# Nanobody substitutions at a helical site on a dithiol-disulfide isomerase

A histidine, set on a helix beside nonpolar side chains, marks this site on the target, a dithiol-disulfide isomerase from Lacticaseibacillus. The binder is a 114-residue nanobody.

Target sequence: MLELFLFINPIGSRCREAELIVQRLSSELTQKISLRFVPLVNFKVIDQYMADAHLDSHNLALRNQLFDTAYQLAVDYKAAQFQGNQKARKLLIMEQAHMTIPVAPYDQETAYECLEAVGFDLDAFRDDRRREEMHHCLASDQAIAVEMGITKTPAVVIMNSASAGDGLRLGNLKSYERFKSVVQKIITQPEIQPSKDLFHVLQ

Starting nanobody: DVQLQESGGGLVQAGGSLRLSCAASGSTFPIEIMGWWRQAPGKEREFVARIFGTGSPKLADSVKGRFTISIDSAENTLALQMNRLKPEDTAVYYCFAVAFSDYWGQGTQVTVSS

Structure prediction before any mutation:
């Protein structure tokens, strides 16, 4: 079975685009794939976001606000997974539309409106969000990214769960059709090994 | 790629009403949000109103009770009804949409004379 990991900065606009691409592909393929979003929230990621957006990283108040928005969105996603991964992905994509285009301070009222729109149990979500293990889940996501050598977001890693290989890394997710073609080729040609960095092959 | 076409701007006296429209076309991803921002001369662009595809509308505090936002999902047309207009509502009004990314119209001028 293929596993697809999407490493994201929760406030990154290119990351939301990648989320939409992989989510659409997961819903359209007849063959099931395991889709997992891996939010990465750290100051290296925030500093890269600020550089790309031509924002001054010496503005510590803004830097801290951006970190807090990214962190709160990641916690919402991890808490939402207790009610289903597909619902959690829908929640994150919807919250990002409201709070990261453009990036704004995290707003709990907006988050609860998104939860209602997707159809979450709000009391259960509130309880799950407060669980101490939320911090451990985010730390585990950081560790996975380090182990897989992820230095930039968005990044896609495709793994065969029956293989001990490193997985196939993909970048430049700007085209649904190109991404679909790559995934379909991997499905139909299982001898393609995930030990290569596919970024150079897809260029 | 979403294309946004605004209409309905113009000159109106204070206390009057105006209705802006925005038609959206061309998206291969669902449009999640549509809304309006405005920019007065010498000021930063500011939020006016937005609507979820399935959720409740949100309006800026400065326009609550005077402006109403609605969407005709059959025609992919956003409307902003502006009542009891004030001179401080004078601005270029921009339609925006969030689908695959964010998209902006070219803007329509609203001028409220005293």
């Amino acid at each position: 079975m293929l596993e697809l990991f999407l490493f994201i900065n929760p406030i990154g606009s290119r990351c939301r685009e990648a989320e939409l691409i992989v989510q659409r592909l997961s819903s359209e393929l007849t063959q099931k794939i395991s889709l997992r979003f891996v939010p990465l929230v750290n100051f290296k990621v925030i500093d890269q976001y600020m550089a790309d957006a031509h924002l001054d990283s010496h503005n510590l108040a803004l830097r801290n606000q951006l970190f807090d928005t990214a962190y709160q969105l990641a916690v919402d996603y991890k808490a939402a997974q207790f009610q289903g991964n597909q619902k959690a992905r829908k929640l994150l994509i919807m919250e990002q539309a409201h709070m990261t285009i453009p990036v704004a301070p995290y707003d709990q009222e907006t988050a609860y409106e998104c939860l209602e729109a997707v159809g979450f149990d709000l009391d259960a979500f509130r309880d799950d969000r407060r669980r101490e293990e939320m911090h451990h889940c985010l730390a585990s996501d950081q560790a996975i990214a380090v182990e897989m050598g992820i230095t930039k977001t968005p990044a896609v890693v495709i793994m065969n769960s029956a293989s001990a290989g490193d997985g196939l890394r993909l970048g430049n997710l700007k085209s649904y059709e190109r991404f679909k073609s790559v995934v379909q080729k991997i499905i139909t040609q299982p001898e393609i090994q995930p030990s290569k960095d596919l970024f150079h092959v897809l260029q | 790629d979403v294309q946004l076409q605004e209409s309905g701007g113009g000159l109106v006296q204070a206390g009057g009403s105006l209705r802006l429209s925005c038609a959206a076309s061309g998206s291969t991803f669902p449009i999640e949000i549509m809304g309006w921002w405005r920019q007065a001369p010498g000021k930063e662009r500011e939020f006016v109103a937005r609507i979820f595809g399935t959720g409740s509308p949100k309006l800026a505090d400065s326009v609550k009770g005077r402006f109403t936002i609605s969407i005709d999902s059959a025609e992919n047309t956003l409307a902003l009804q502006m009542n009891r207009l004030k001179p401080e509502d004078t601005a270029v009004y921009y339609c925006f949409a969030v689908a695959f990314s964010d998209y902006w119209g070219q803007g329509t001028q609203v001028t409220v004379s005293s």

All structures and binding outcomes are computed, and none has been checked by experiment. Each trial modifies the template, the best design so far. The first template, the starting nanobody, cannot be placed reliably on the target.

## Trial 1: T28D and F100E

T28D with F100E seems to diminish predicted affinity. The substitutions add acids to CDR1 and CDR3, but neither design docks convincingly, so contacts cannot explain the difference. Both are discarded.

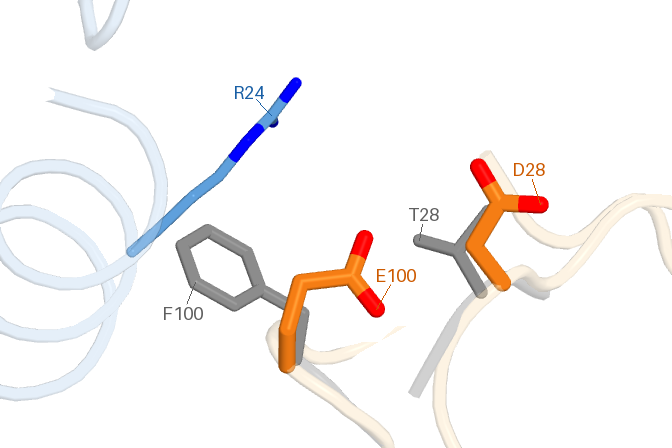
T28D and F100E near target R24, the template laid onto the new pose, with old side chains gray, new ones orange and target residues blue. Here and below, any dashes link polar atoms that lie close in one sampled model; the discussion ignores those that don't recur across predictions.

## Trial 2: F52M and G53P

With F52M and G53P, the binder is expected to bind more tightly. A credible pose emerges, with M52 in CDR2 against target M94, H98 and C114, while binder P53 makes no lasting contact. Flexible methionine may fit this sulfur-rich patch, or proline may stiffen the loop; the trial cannot separate them. Both enter the template.

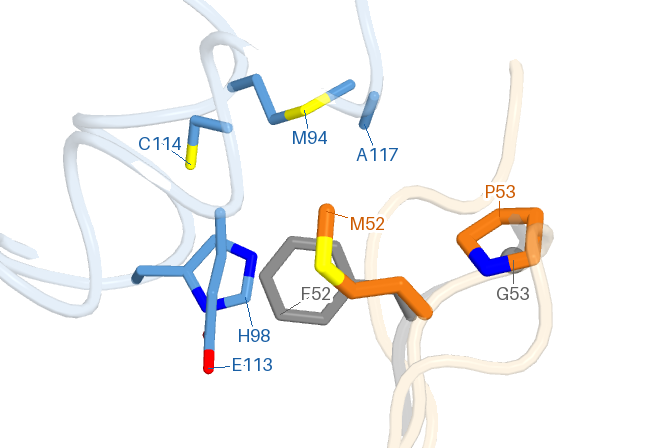
F52M and G53P beside target M94, H98, E113, C114 and A117.

## Trial 3: F29M and F100Y

The F29M/F100Y variant's affinity is estimated to be lower than the template's. In the template, F29 covers target L20, I21 and R24, and binder F100 lies against target E17, L20 and I21. The variant sits differently, with its M29 disengaged and its Y100 on target R24. Uncovering the nonpolar patch probably contributes, and the template stands.

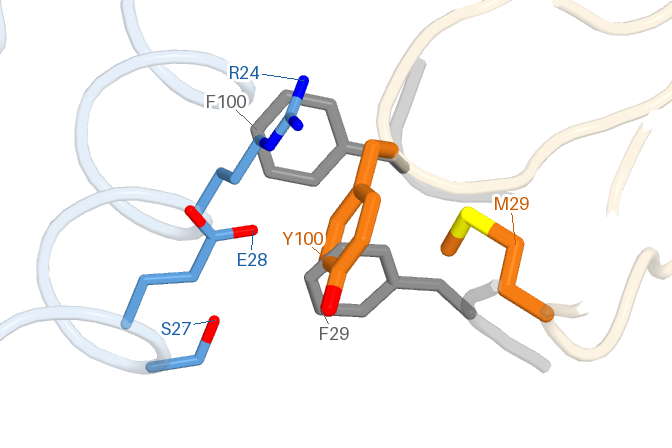
F29M and F100Y near target R24, S27 and E28, the template laid onto the new pose.

## Trial 4: R50Q and A99W

In the model, R50Q and A99W render the binder far less sticky toward the target. Template R50 rests on target H98 and forms a salt bridge with E113, while binder A99 hydrogen-bonds through its backbone to target R16. The variant has no dependable pose. Glutamine lacks the charge and tryptophan may crowd CDR3, so either could be responsible. Neither is kept.

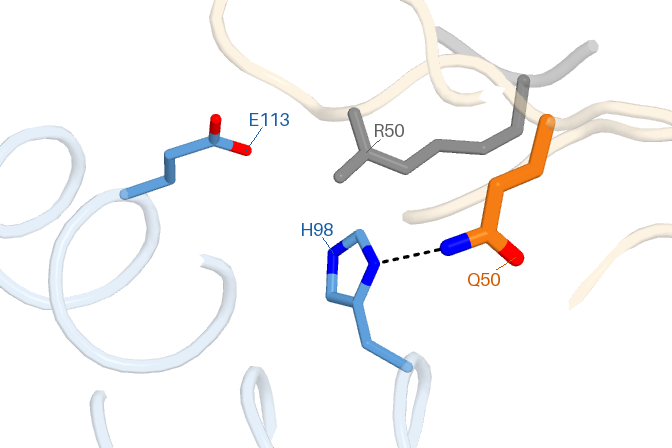
R50Q beside target H98 and E113.

## Trial 5: F100H

With F100H introduced, predicted affinity falls sharply. The template's phenyl ring lies on target E17, L20 and I21, whereas the variant cannot be placed with confidence. The smaller, more polar imidazole probably suits the leucine and isoleucine poorly. F100 stays.

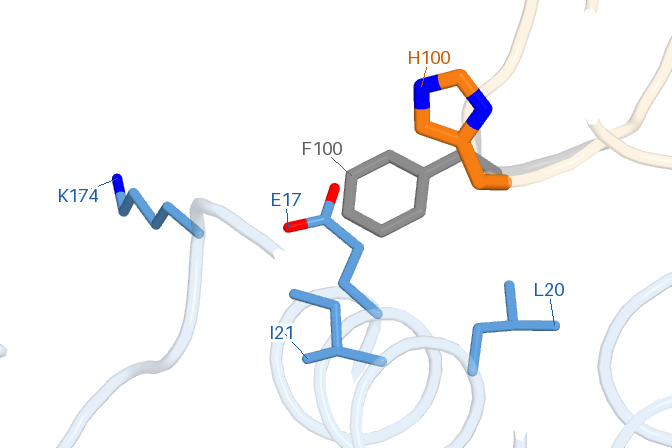
F100H near target E17, L20, I21 and K174, the variant laid onto the template's pose.

## Trial 6: M52L

M52L appears to diminish computed affinity. Methionine reaches target M94, H98 and C114, but leucine retains only H98. Since both are nonpolar, the longer, unbranched shape of methionine is the likely advantage. The template keeps M52.

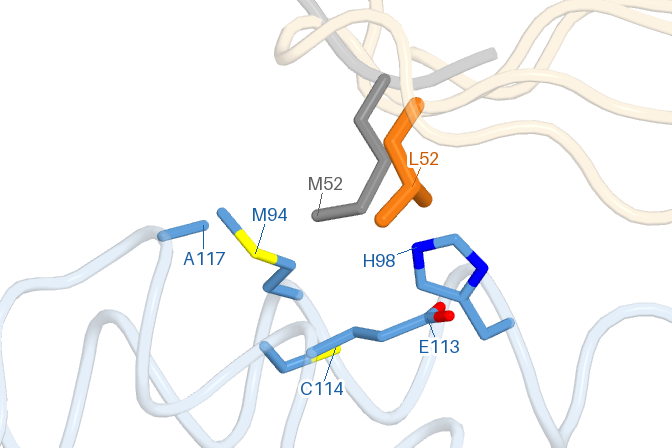
M52L beside target M94, H98, E113, C114 and A117.

## Trial 7: T28E and F29Y

With T28E and F29Y, tighter binding is expected. Binder T28 only grazes target R24, whereas the longer, negatively charged glutamate forms a salt bridge with it. Binder Y29 keeps a ring on target L20 and R24 but gives up I21. The charge pair plausibly helps, although neither substitution is tested alone. Both are carried forward.

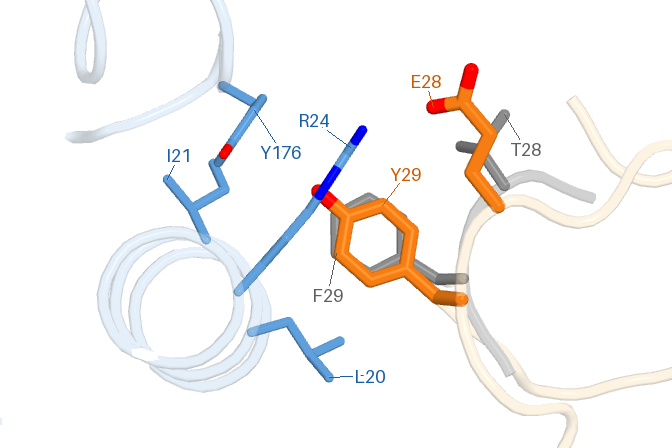
T28E and F29Y beside target L20, I21, R24 and Y176.

## Trial 8: S56A and F100E

The S56A/F100E variant's estimated affinity is below the template's. Binder position 56 loses a faint contact with target E113. Position 100 gives up a backbone hydrogen bond to target R16 and its seat on E17, L20 and I21, moving to R24.

In the shifted pose, binder Y29 hydrogen-bonds to target E28, binder W37 to the backbone of target I101, and binder D102 pairs with target R16. These gains apparently fail to offset the losses, which include the binder's E28 salt bridge and Y29 packing. The template is unchanged.

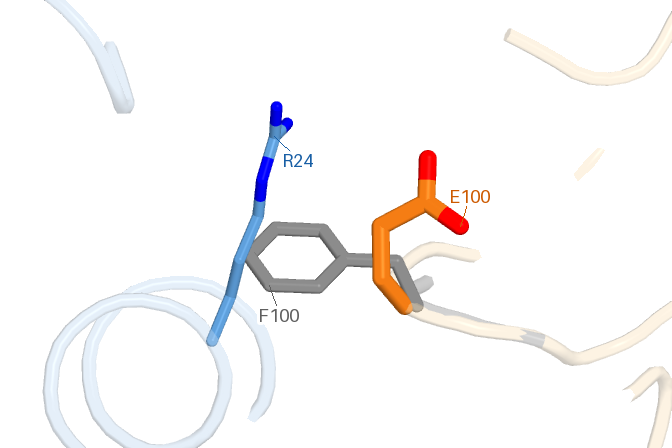
F100E near target R24, the template laid onto the new pose.

## Trial 9: I33K

I33K is predicted to make the binder stickier. Isoleucine leans on target A97 and H98. Lysine still lies along H98, and it hydrogen-bonds to the target backbone at A97 and I101. Neighboring binder E32 also gains packing on target M94 and a backbone hydrogen bond to H98. Lysine probably fits because its hydrocarbon stem preserves packing while its amine reaches backbone carbonyls. K33 joins the template.

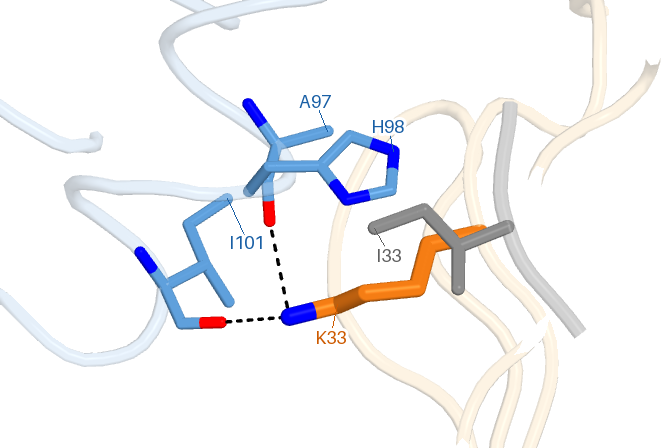
I33K beside target A97, H98 and I101.

## Trial 10: P53L and S101H

With P53L and S101H introduced, modelled affinity falls. Binder position 53 loses a marginal contact with target M94, and binder position 101 brushes target E17 before and after. The backbone hydrogen bond between binder E32 and target H98 disappears, suggesting an indirect effect on loop shape. Both substitutions are dropped.

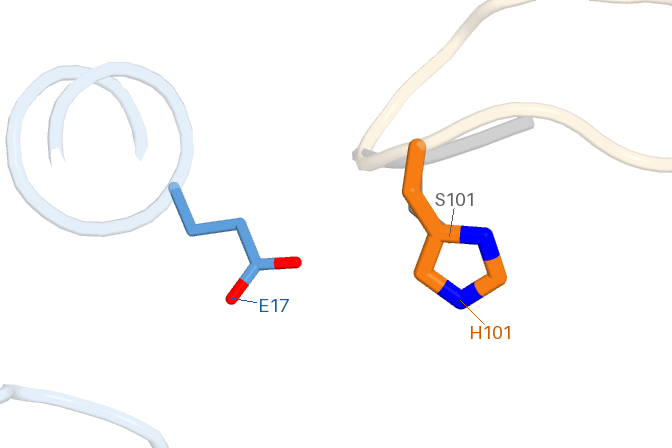
S101H beside target E17.

## Trial 11: F100P and D102T

F100P with D102T seems to diminish predicted affinity greatly. In the template, F100 engages target R16, E17, L20 and I21, and binder D102 touches target I101. The variant finds no reliable pose. Proline removes both the aromatic ring and the backbone NH, a plausible cause, though threonine may contribute. Neither is retained.

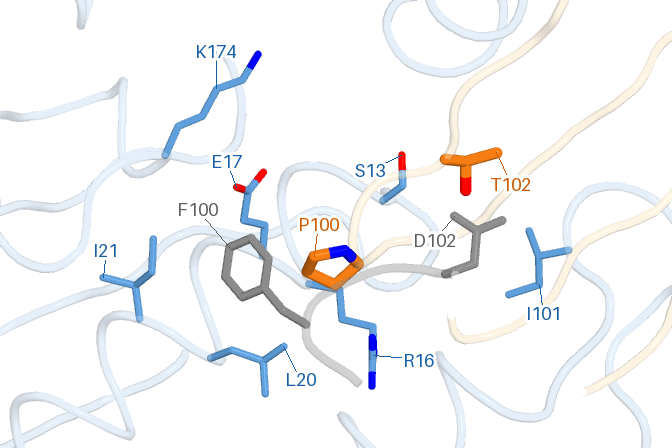
F100P and D102T near target R16, E17, L20, I21 and I101.

## Trial 12: S56N and F100Y

With S56N and F100Y, the binder is expected to bind much less tightly. Template S56 now hydrogen-bonds to target E113, which asparagine only skims. Binder Y100 keeps target E17 and I21 and bonds to the K174 backbone, but loses R16 and L20. Its hydroxyl may draw the ring out of place, though the cost could be shared with N56. The template stands.

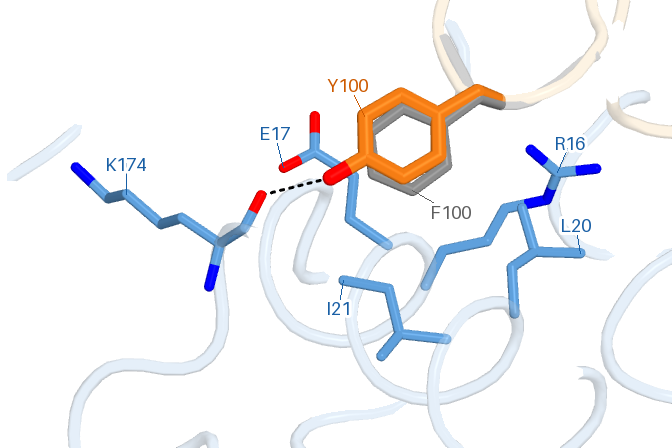
F100Y beside target R16, E17, L20, I21 and K174.

## Trial 13: Y29S and D102E

The Y29S/D102E variant's affinity is estimated to be far below the template's. Template Y29 covers target L20 and R24 and hydrogen-bonds to the arginine; serine holds neither. Binder E102 keeps the contact with target I101.

Elsewhere, binder K33 and S101 gain hydrogen bonds to the target's H98 backbone and E17, while binder E32, R50 and M52 lose packing on target M94, H98 and C114, respectively. Removing the ring may loosen the wider interface, but its effect is not isolated. Both substitutions are discarded.

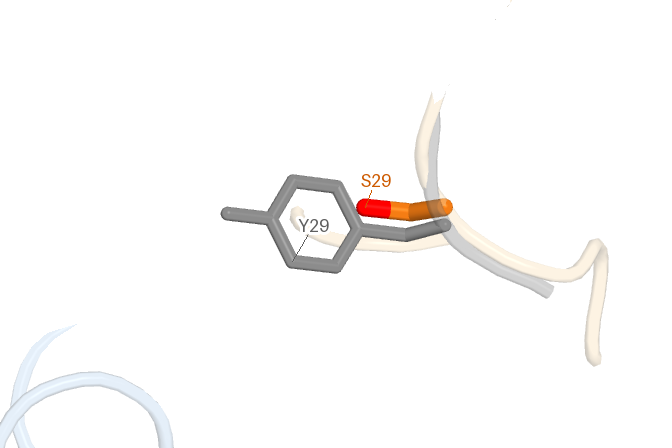
Y29S, the template laid onto the new pose, with no target residue close enough to draw.

## Trial 14: Y29M and F100I

In the model, Y29M and F100I leave the binder much less sticky. The aromatic rings that share target L20 are replaced, and no trustworthy pose remains. Both replacements are nonpolar, suggesting that hydrophobicity alone is insufficient at one or both positions. The template keeps its rings.

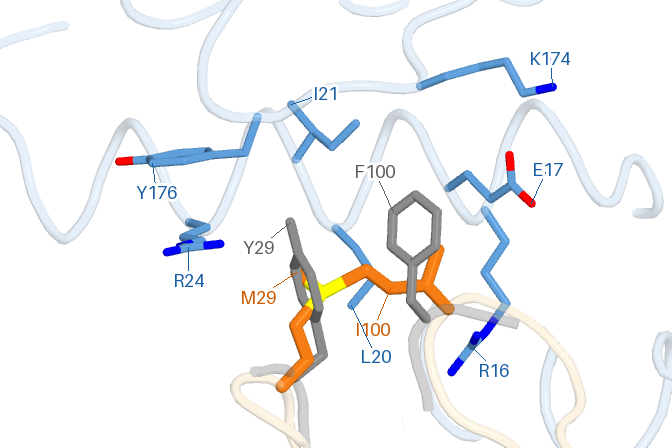
Y29M and F100I near target R16, E17, L20, I21 and R24, the variant laid onto the template's pose.

## Trial 15: E32F and F100L

With E32F and F100L introduced, computed affinity drops steeply. Template E32 rests on target M94 and A97, with a backbone hydrogen bond to H98, and binder F100 covers target E17, L20 and I21. The variant does not dock reliably. A rigid ring may crowd position 32, or leucine may lack the flat face suited to position 100. Neither is adopted.

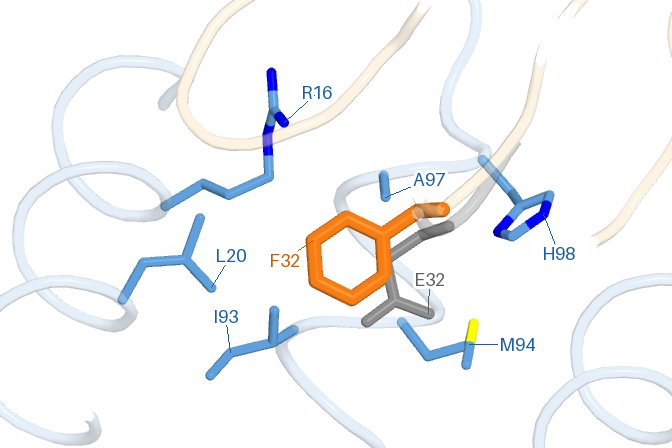
E32F near target R16, L20, I93, M94, A97 and H98.

## Trial 16: D102F

D102F appears to reduce predicted affinity. Aspartate and phenylalanine both lie against target I101, so the contacts do not explain the loss. D102 stays.

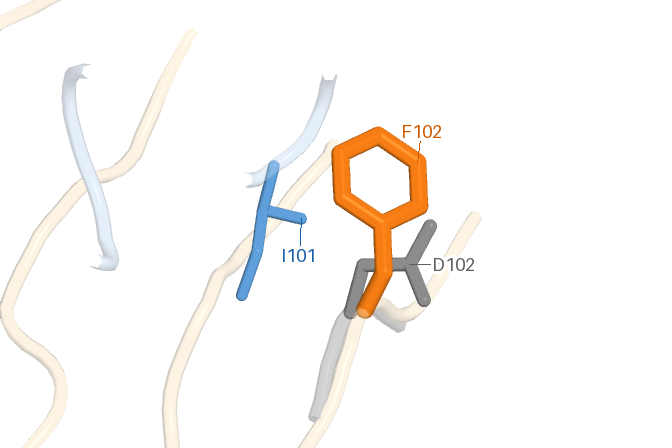
D102F beside target I101.

## T28E, F29Y, I33K, F52M and G53P combined

The best design is the template established in trial 9. It has a confidently modelled interface and is predicted to bind far better than the starting nanobody.

Final nanobody: DVQLQESGGGLVQAGGSLRLSCAASGSEYPIEKMGWWRQAPGKEREFVARIMPTGSPKLADSVKGRFTISIDSAENTLALQMNRLKPEDTAVYYCFAVAFSDYWGQGTQVTVSS

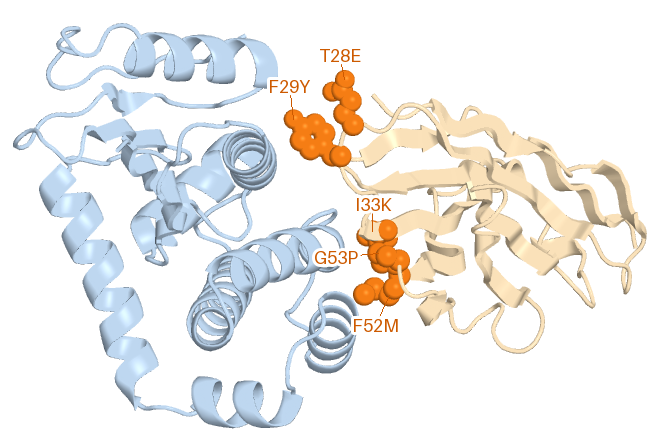
The final complex, with the target pale blue, the binder pale orange and side chains that differ from the start as orange spheres.

Along the target helix from R16 to R24, the predictions favor phenylalanine at binder position 100, an aromatic ring at 29, and glutamate at 28 facing target R24. The backbone of binder positions 99 and 100 should remain able to bond to target R16.

Around target H98, they favor lysine at binder position 33 to reach backbone carbonyls and flexible methionine at 52, supported by binder E32. Binder R50 and S56 supply a positive charge and a hydroxyl to target E113. The preferences at 28, 29, 32, 50 and 56 rest on paired substitutions and are less certain.

The predictions disfavor leucine at binder position 52, phenylalanine at 102 and, most consistently, replacing F100. Every such variant fares worse, whether the replacement is charged, aliphatic or aromatic, although only histidine is tested alone.